# Nanobody variants against a bacterial antibiotic biosynthesis monooxygenase

Target, antibiotic biosynthesis monooxygenase: MLLLKIATTRTWHGIVPIEKAEAFQNYLKNTGIAEAKALSGNKGAYIYSLSQGEFEHFFMVSYWENIKSIHSFAGSNPHIAVTYPEDNKYCLISDPIVLHHEVQKVPLEFPLYL

Starting nanobody, numbered sequentially along the chain: EVQLLESGGGEVQPGGSLRLSCAASGFTFSSSIMSWYRQAPGKQREWVSTIEPGGGTSYAESVKGRFTISRDNAKNTLYLQMSSLRAEDTAVYYCATRRRDETAETNKRTHYWGQGTLVTVKP

The predicted pose of the binder on its target:
């Protein structure tokens, strides 16, 4: 593990019609979030969302010890979004690509502009 | 074909204990991640506990310290030991596993569920 690295993030994005958003949030909480948090090497999993037009945009951001620990959640091709048969019940449009980032220390302060 | 059959549910007084079992077949049990879920009347199904093939375990916060998940790979059986039961633990409990169907372009996941076993904690 590199001195400056503390975790690897996995960020998934998808959208549903606003009228399905509450149900989809509960679905995501009880599937992807719960499954990620249940695995060794997981450091947390979170849902963020934002309404845009007629859609609710969802982001699932999960934190992992390293990319290897993500394989227990995402399988051999971790950059491909995990899909479920019930996804279309929510009219989900999922980003097929999942982004991963190594988290490093951030500066403890931000300079004021000028 | 994947088959999961739960048993061991019943009525119990608050503070009581029950042990749930799940007989599994149709897949390689010893290499599978196994989980318990529950669904209370009028609520959505929620995760309770998971055990990984290597023995790593995890629990929902609401059941930590009261429930213990275990597996017997020789018998293809998953267990949930429940103790210090409370009224809010009343639910149908489901045994679950998931299978991956991965290709170069897709990463499909299918959950398989048993029919469930009812646990009622009397008020």

All structures and binding outcomes here are computed predictions, with no affinity measurements behind them.

## CDR2 and CDR3 against the target's loops

Round 1. After E52V + E102N, predicted affinity for the target is lower. In the starting binder, CDR2 Glu52 rests against target Leu39 and hydrogen-bonds to Ser40, while CDR3 Glu102 lies against target Gly75 and bonds to the Ser76 backbone. The variant cannot be placed reliably. Valine has no polar group to offer Ser40, which may matter, but the two substitutions are not separated here.

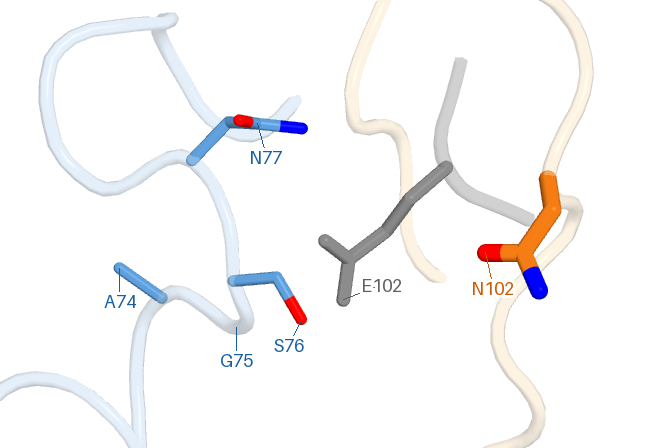
E102N laid onto the earlier pose near target Gly75, Ser76 and Asn77, with the old side chain gray, the new one orange and target residues blue. Throughout, dashed lines are the polar contacts of just the one model drawn; only those that persist from model to model count as bonds in the text.

Round 2. Should the binder carry N107D, its affinity is expected to fall. CDR3 Asn107 hydrogen-bonds to the backbone of target Ala74, sits against Ile80 and Val82, and pairs backbone to backbone with Thr83. No dependable binding mode emerges with aspartate, perhaps because it replaces a hydrogen-bond donor with a negative charge beside the target's backbone.

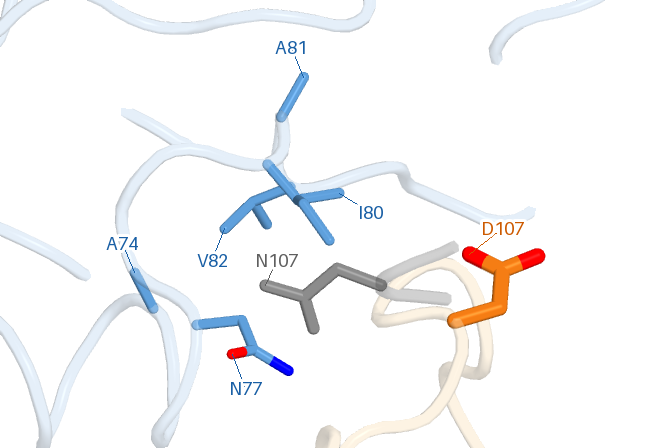
N107D beside target Ala74, Ile80 and Val82.

Round 3. With E105T + K108I in place, the binder plausibly binds better, according to the prediction. Binder position 105 only grazes target Ile80 before and after. Where Lys108 brushes target Thr83, Ile108 settles against Pro85, and binder Glu52 also gains packing with target Ser40. The new hydrophobic contact is a reasonable explanation, though neither substitution is tested alone. Both are carried forward.

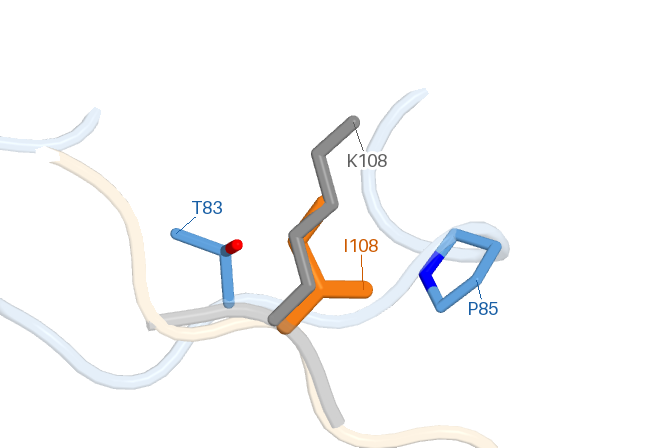
K108I beside target Thr83 and Pro85.

Round 4. Carrying N107H, the nanobody is predicted to be a far weaker binder than the best design so far. The variant has no trustworthy placement. An imidazole ring may be too bulky for the space where binder Asn107 meets target Ala74 and Val82. Together with N107D, this suggests that the site needs both the size and the chemistry of a small amide.

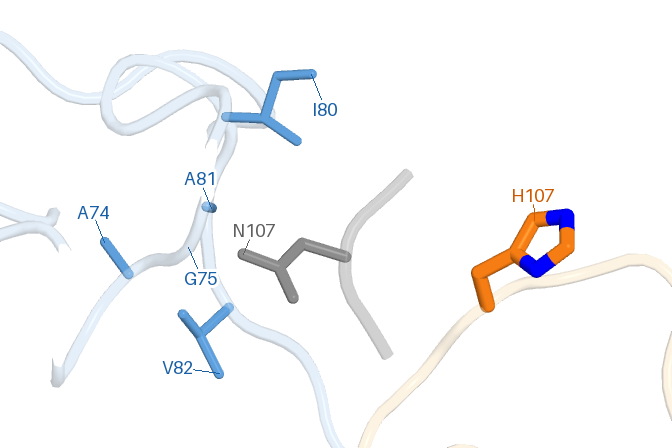
N107H laid onto the earlier pose near target Ala74, Ile80 and Val82.

Round 5. After T110W, computed affinity is about the same. Binder Thr110 hardly reaches target Pro85, whereas tryptophan lies against it. Elsewhere, binder Gln44 gains a hydrogen bond to target Asn26, and binder Glu52 loses its packing with target Ser40. The changes bring no net benefit, so Thr110 stays.

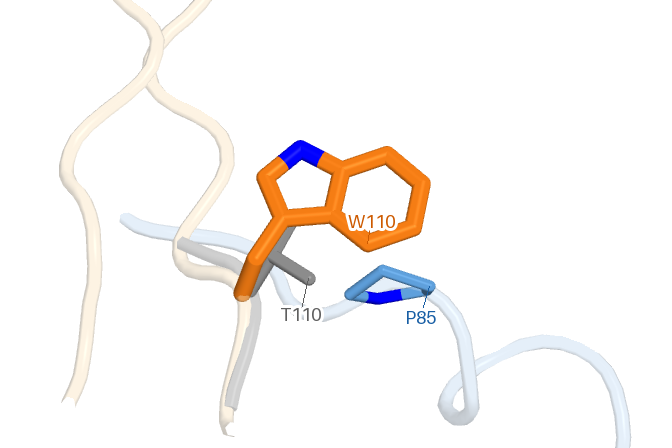
T110W beside target Pro85.

## Around target Ala38 and Gly75

Round 6. Should the binder carry S58D, its modelled affinity will fall. CDR2 Ser58 sits against target Ala38, at the end of a helix, and the variant's position on the target is uncertain. A carboxylate may be poorly suited to alanine's methyl group and the exposed carbonyls typical of a helix end.

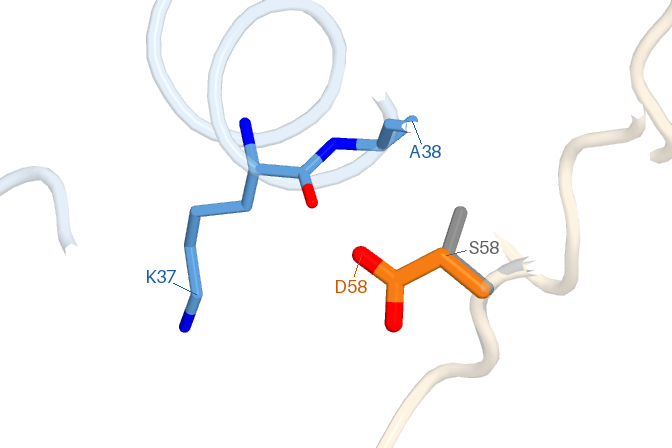
S58D laid onto the earlier pose near target Lys37 and Ala38.

Round 7. With R100N in place, the binder is predicted to bind better. CDR3 Arg100 hydrogen-bonds to the backbone of target Ser72 and Phe73 and leans on Gly75, while asparagine merely skims target Val82. The contacts do not explain the gain, although holding a long, charged side chain there may cost more than its bonds return. Asn100 is kept.

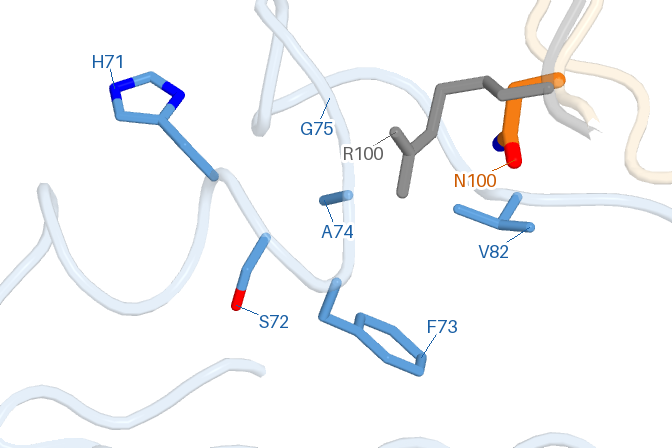
R100N beside target Ser72, Phe73, Gly75 and Val82.

Round 8. Carrying T50W, the nanobody is expected to be a weaker binder than the best design so far. CDR2 Thr50 touches target Ala38, and tryptophan extends to Glu35 as well. However, binder Ser58 loses a hydrogen bond to the Ala38 backbone, and binder Arg98 loses its packing against Glu35. The large ring seems to gain contact at its neighbours' expense.

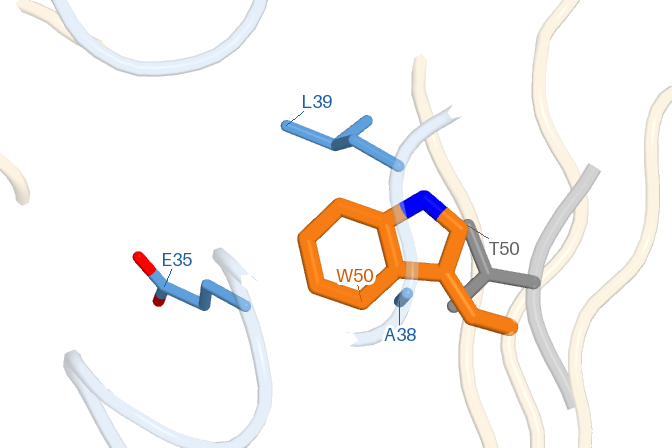
T50W beside target Glu35, Ala38 and Leu39.

Round 9. After E52M + S58Y, predicted affinity is far lower. Beforehand, binder Glu52 contacts target Leu39 and hydrogen-bonds to Ser40, while binder Ser58 bonds to the backbone of target Ala38. The variant yields no reliable complex. Methionine cannot reproduce glutamate's hydrogen bonds, but this round alone cannot assign the loss to either substitution.

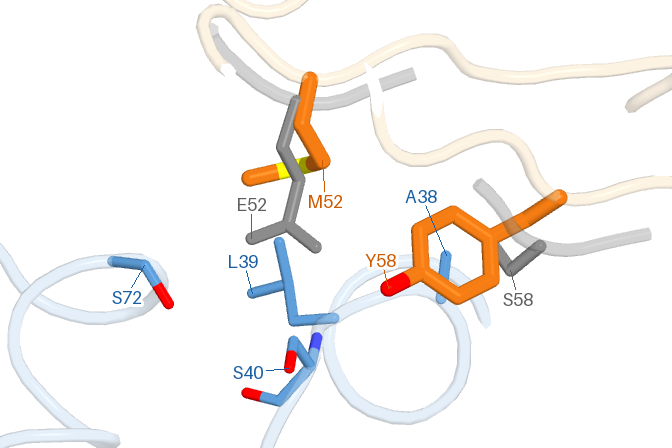
E52M + S58Y beside target Ala38, Leu39, Ser40 and Ser72.

## CDR3 at target Glu35

Round 10. Should the binder carry R109K, its affinity is predicted to fall sharply. Binder Arg109 forms a salt bridge with target Glu35, hydrogen-bonds to the Phe73 backbone, lies along Val82 and Tyr84, and pairs its backbone with Thr83. Lysine keeps all these contacts, so they do not account for the drop. Arginine's flat guanidinium group may simply make them with better geometry.

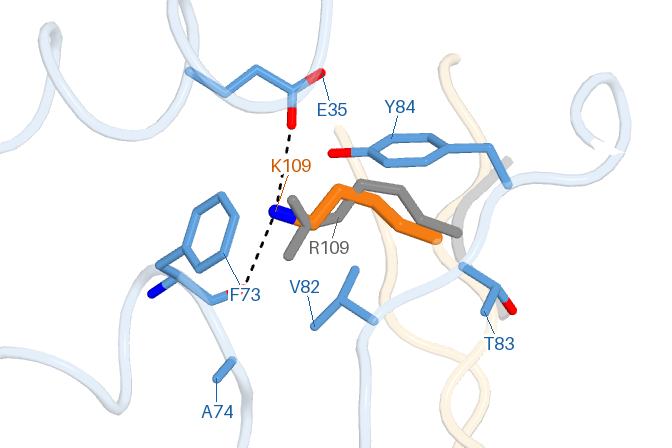
R109K among target Glu35, Phe73, Val82, Thr83 and Tyr84.

Round 11. With R98Y in place, the prediction points to better binding. Binder Arg98 both rests against target Glu35 and forms a salt bridge with it, and tyrosine keeps only the packing. Since binder Arg109 already pairs with Glu35, another positive charge may be worth less here than a rigid ring. Tyr98 is carried forward.

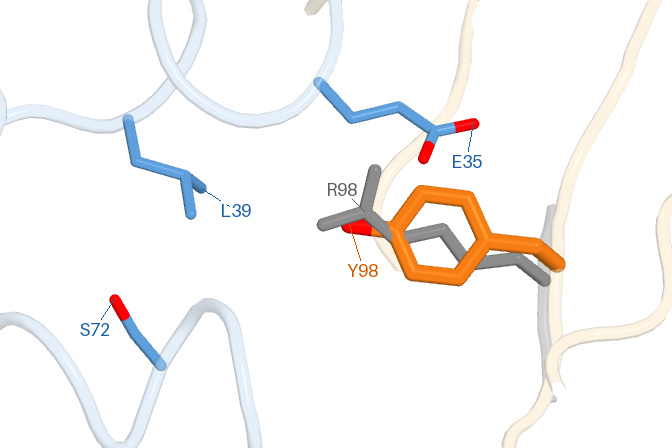
R98Y beside target Glu35, Leu39 and Ser72.

Round 12. Carrying I108K + R109L, the nanobody is modelled as a far weaker binder than the best design so far. It finds no convincing placement. The pair removes both the isoleucine that meets target Pro85 and the arginine that links target Glu35 to Phe73, so either loss could contribute.

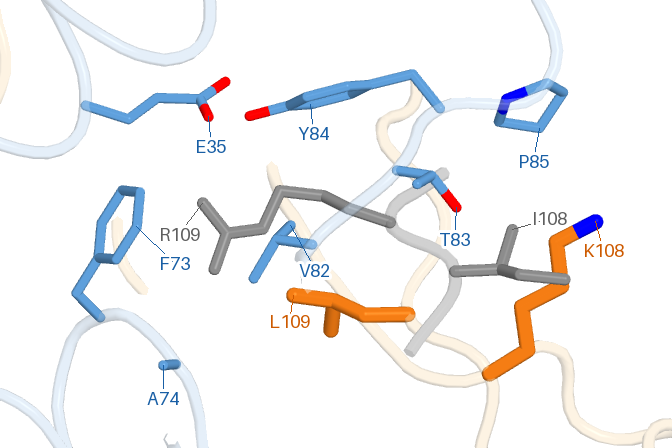
I108K + R109L laid onto the earlier pose near target Glu35, Phe73, Tyr84 and Pro85.

## CDR3 along target Gly75 to Pro85

Round 13. After E102G, computed affinity is essentially unchanged. Glycine gives up binder Glu102's contacts with target Gly75 and Ser76. Meanwhile, in the binder's framework, Gln44 gains packing and a hydrogen bond with target Ala23, and Trp47 meets target Asn30. Either these gains compensate or Glu102 contributes little, which would point to E52V in round 1. Glu102 stays.

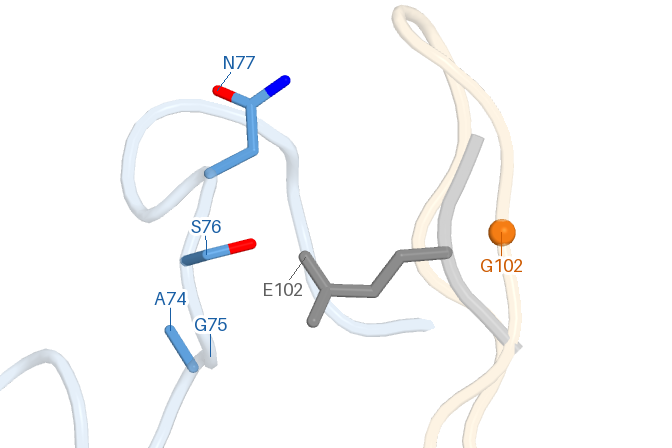
E102G beside target Gly75, Ser76 and Asn77.

Round 14. Should the binder carry T110L, its affinity is expected to hold steady. Leucine makes fuller contact with target Pro85 than threonine does, and binder Asn107 gains a hydrogen bond from its backbone to target Thr83. As with tryptophan, covering more of Pro85 adds little, perhaps because binder Ile108 already reaches it. The substitution is not kept.

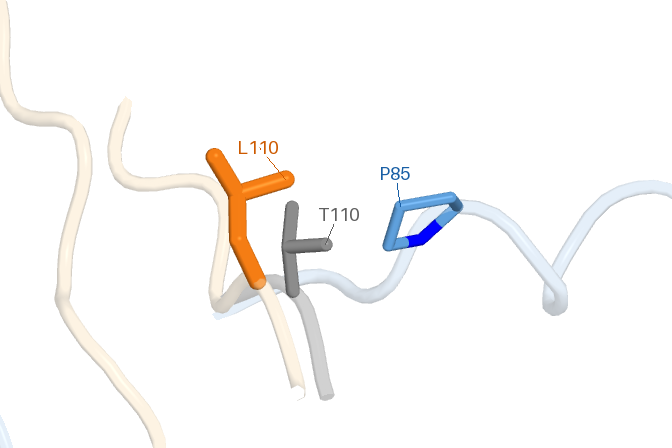
T110L beside target Pro85.

Round 15. With T105F in place, the modelled binder plausibly binds about the same. Phenylalanine, like threonine and glutamate before it, makes only glancing contact with target Ile80. The position appears peripheral, and Thr105 remains.

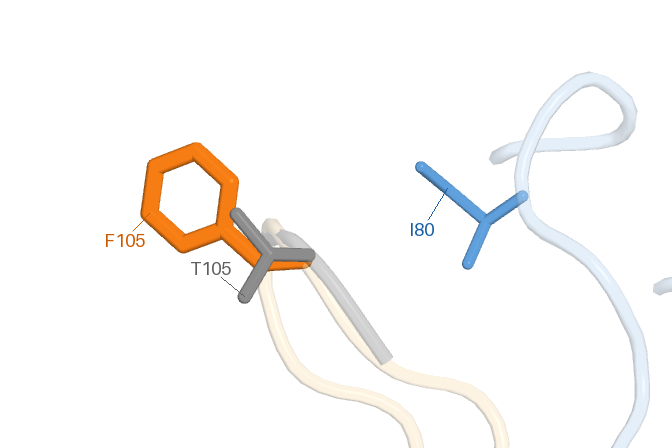
T105F beside target Ile80.

Round 16. Carrying R109L alone, the nanobody is predicted to bind far more weakly than the best design so far. Leucine preserves the contacts with target Val82, Thr83 and Tyr84 but loses the Glu35 salt bridge and the bond to Phe73. A new hydrogen bond from binder Tyr37 to target Glu35 does not make up the difference. This substitution would be enough to explain round 12.

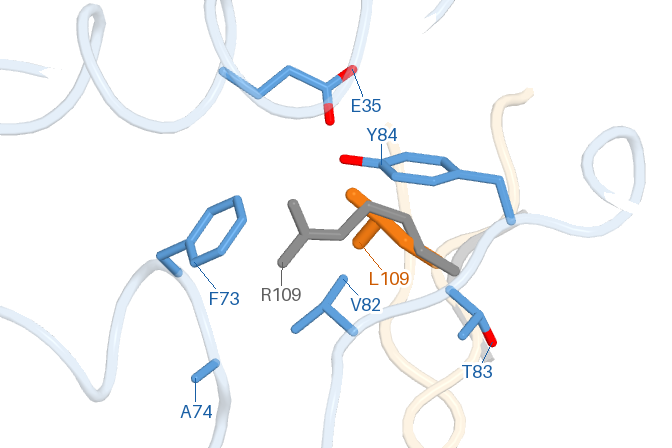
R109L among target Glu35, Phe73, Val82 and Tyr84.

## CDR2 along target Ala38 to Ser40

Round 17. After S58Y alone, predicted affinity is higher. Binder Ser58 touches only target Ala38, whereas tyrosine spans Ala38 and Leu39 and hydrogen-bonds to the Ser40 backbone. Binder Glu52 gives up a hydrogen bond to Ser40, and binder Gln44 gains contacts with target Ala23. The result suggests that E52M is the liability in round 9, although the two substitutions could interfere and position 98 has changed since. Tyr58 is kept.

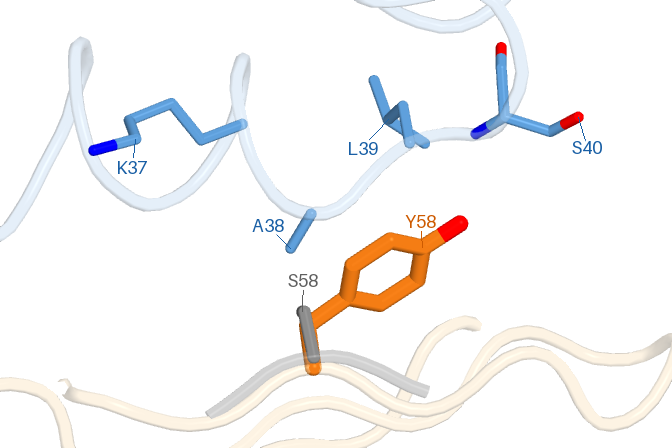
S58Y beside target Lys37, Ala38, Leu39 and Ser40.

Round 18. Should the binder carry Y58M, its computed affinity will fall steeply. Methionine retains contact with target Ala38 but not with Leu39 or Ser40. Binder Glu52 recovers contacts with Ser40, while binder Gln44 loses its hold on target Ala23 and its packing with Asn26. A flexible hydrophobic chain apparently cannot replace a ring tipped with a hydroxyl.

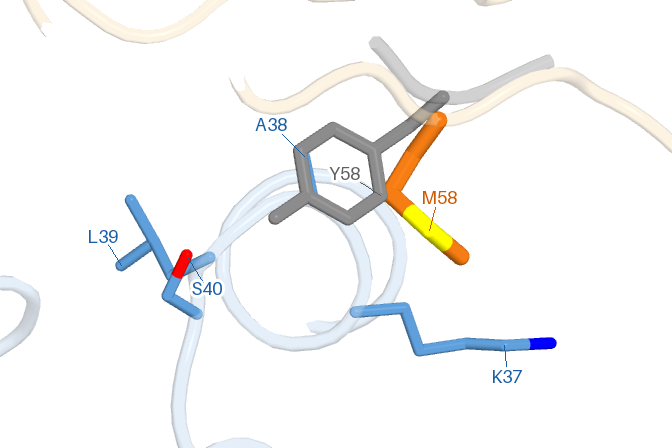
Y58M beside target Lys37, Ala38, Leu39 and Ser40.

## The whole interface

The best design overall comes from round 17. It carries S58Y + R98Y + R100N + E105T + K108I and is predicted to bind far better than the starting nanobody, with a confidently modelled interface.

Final sequence: EVQLLESGGGEVQPGGSLRLSCAASGFTFSSSIMSWYRQAPGKQREWVSTIEPGGGTYYAESVKGRFTISRDNAKNTLYLQMSSLRAEDTAVYYCATYRNDETATTNIRTHYWGQGTLVTVKP

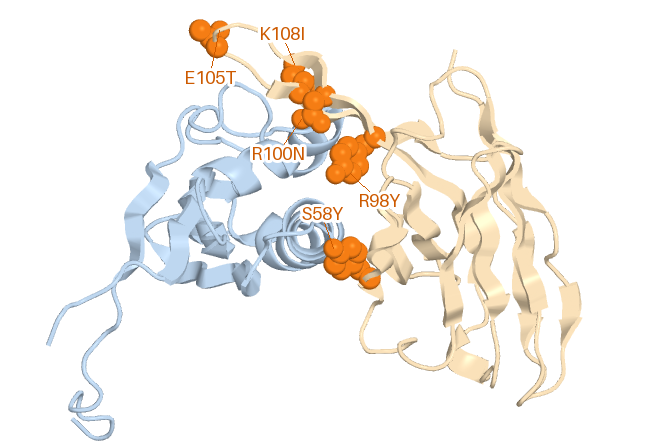
The final complex, with the target pale blue, the binder pale orange and side chains that differ from the start as orange spheres.

The predictions favor a binder whose CDR3 is anchored by Arg109, linking target Glu35 to the Phe73 backbone, and by the small amide of Asn107 at target Ala74. Around these, they favor tyrosine at 98 and asparagine at 100 over arginine. Hydrophobic Ile108 appears to suit target Pro85, though its gain is seen only together with Thr105.

In CDR2, they favor a compact Thr50, a polar Glu52 and an aromatic, hydrogen-bonding Tyr58 against target Ala38 to Ser40. Binder Tyr37, Gln44, Trp47 and His111 also contact the target but are never varied, and extra bulk at binder positions 105 and 110 brings no predicted benefit. The changes to avoid are lysine or leucine at 109, aspartate or histidine at 107, tryptophan at 50, aspartate or methionine at 58, and probably hydrophobic replacements for Glu52.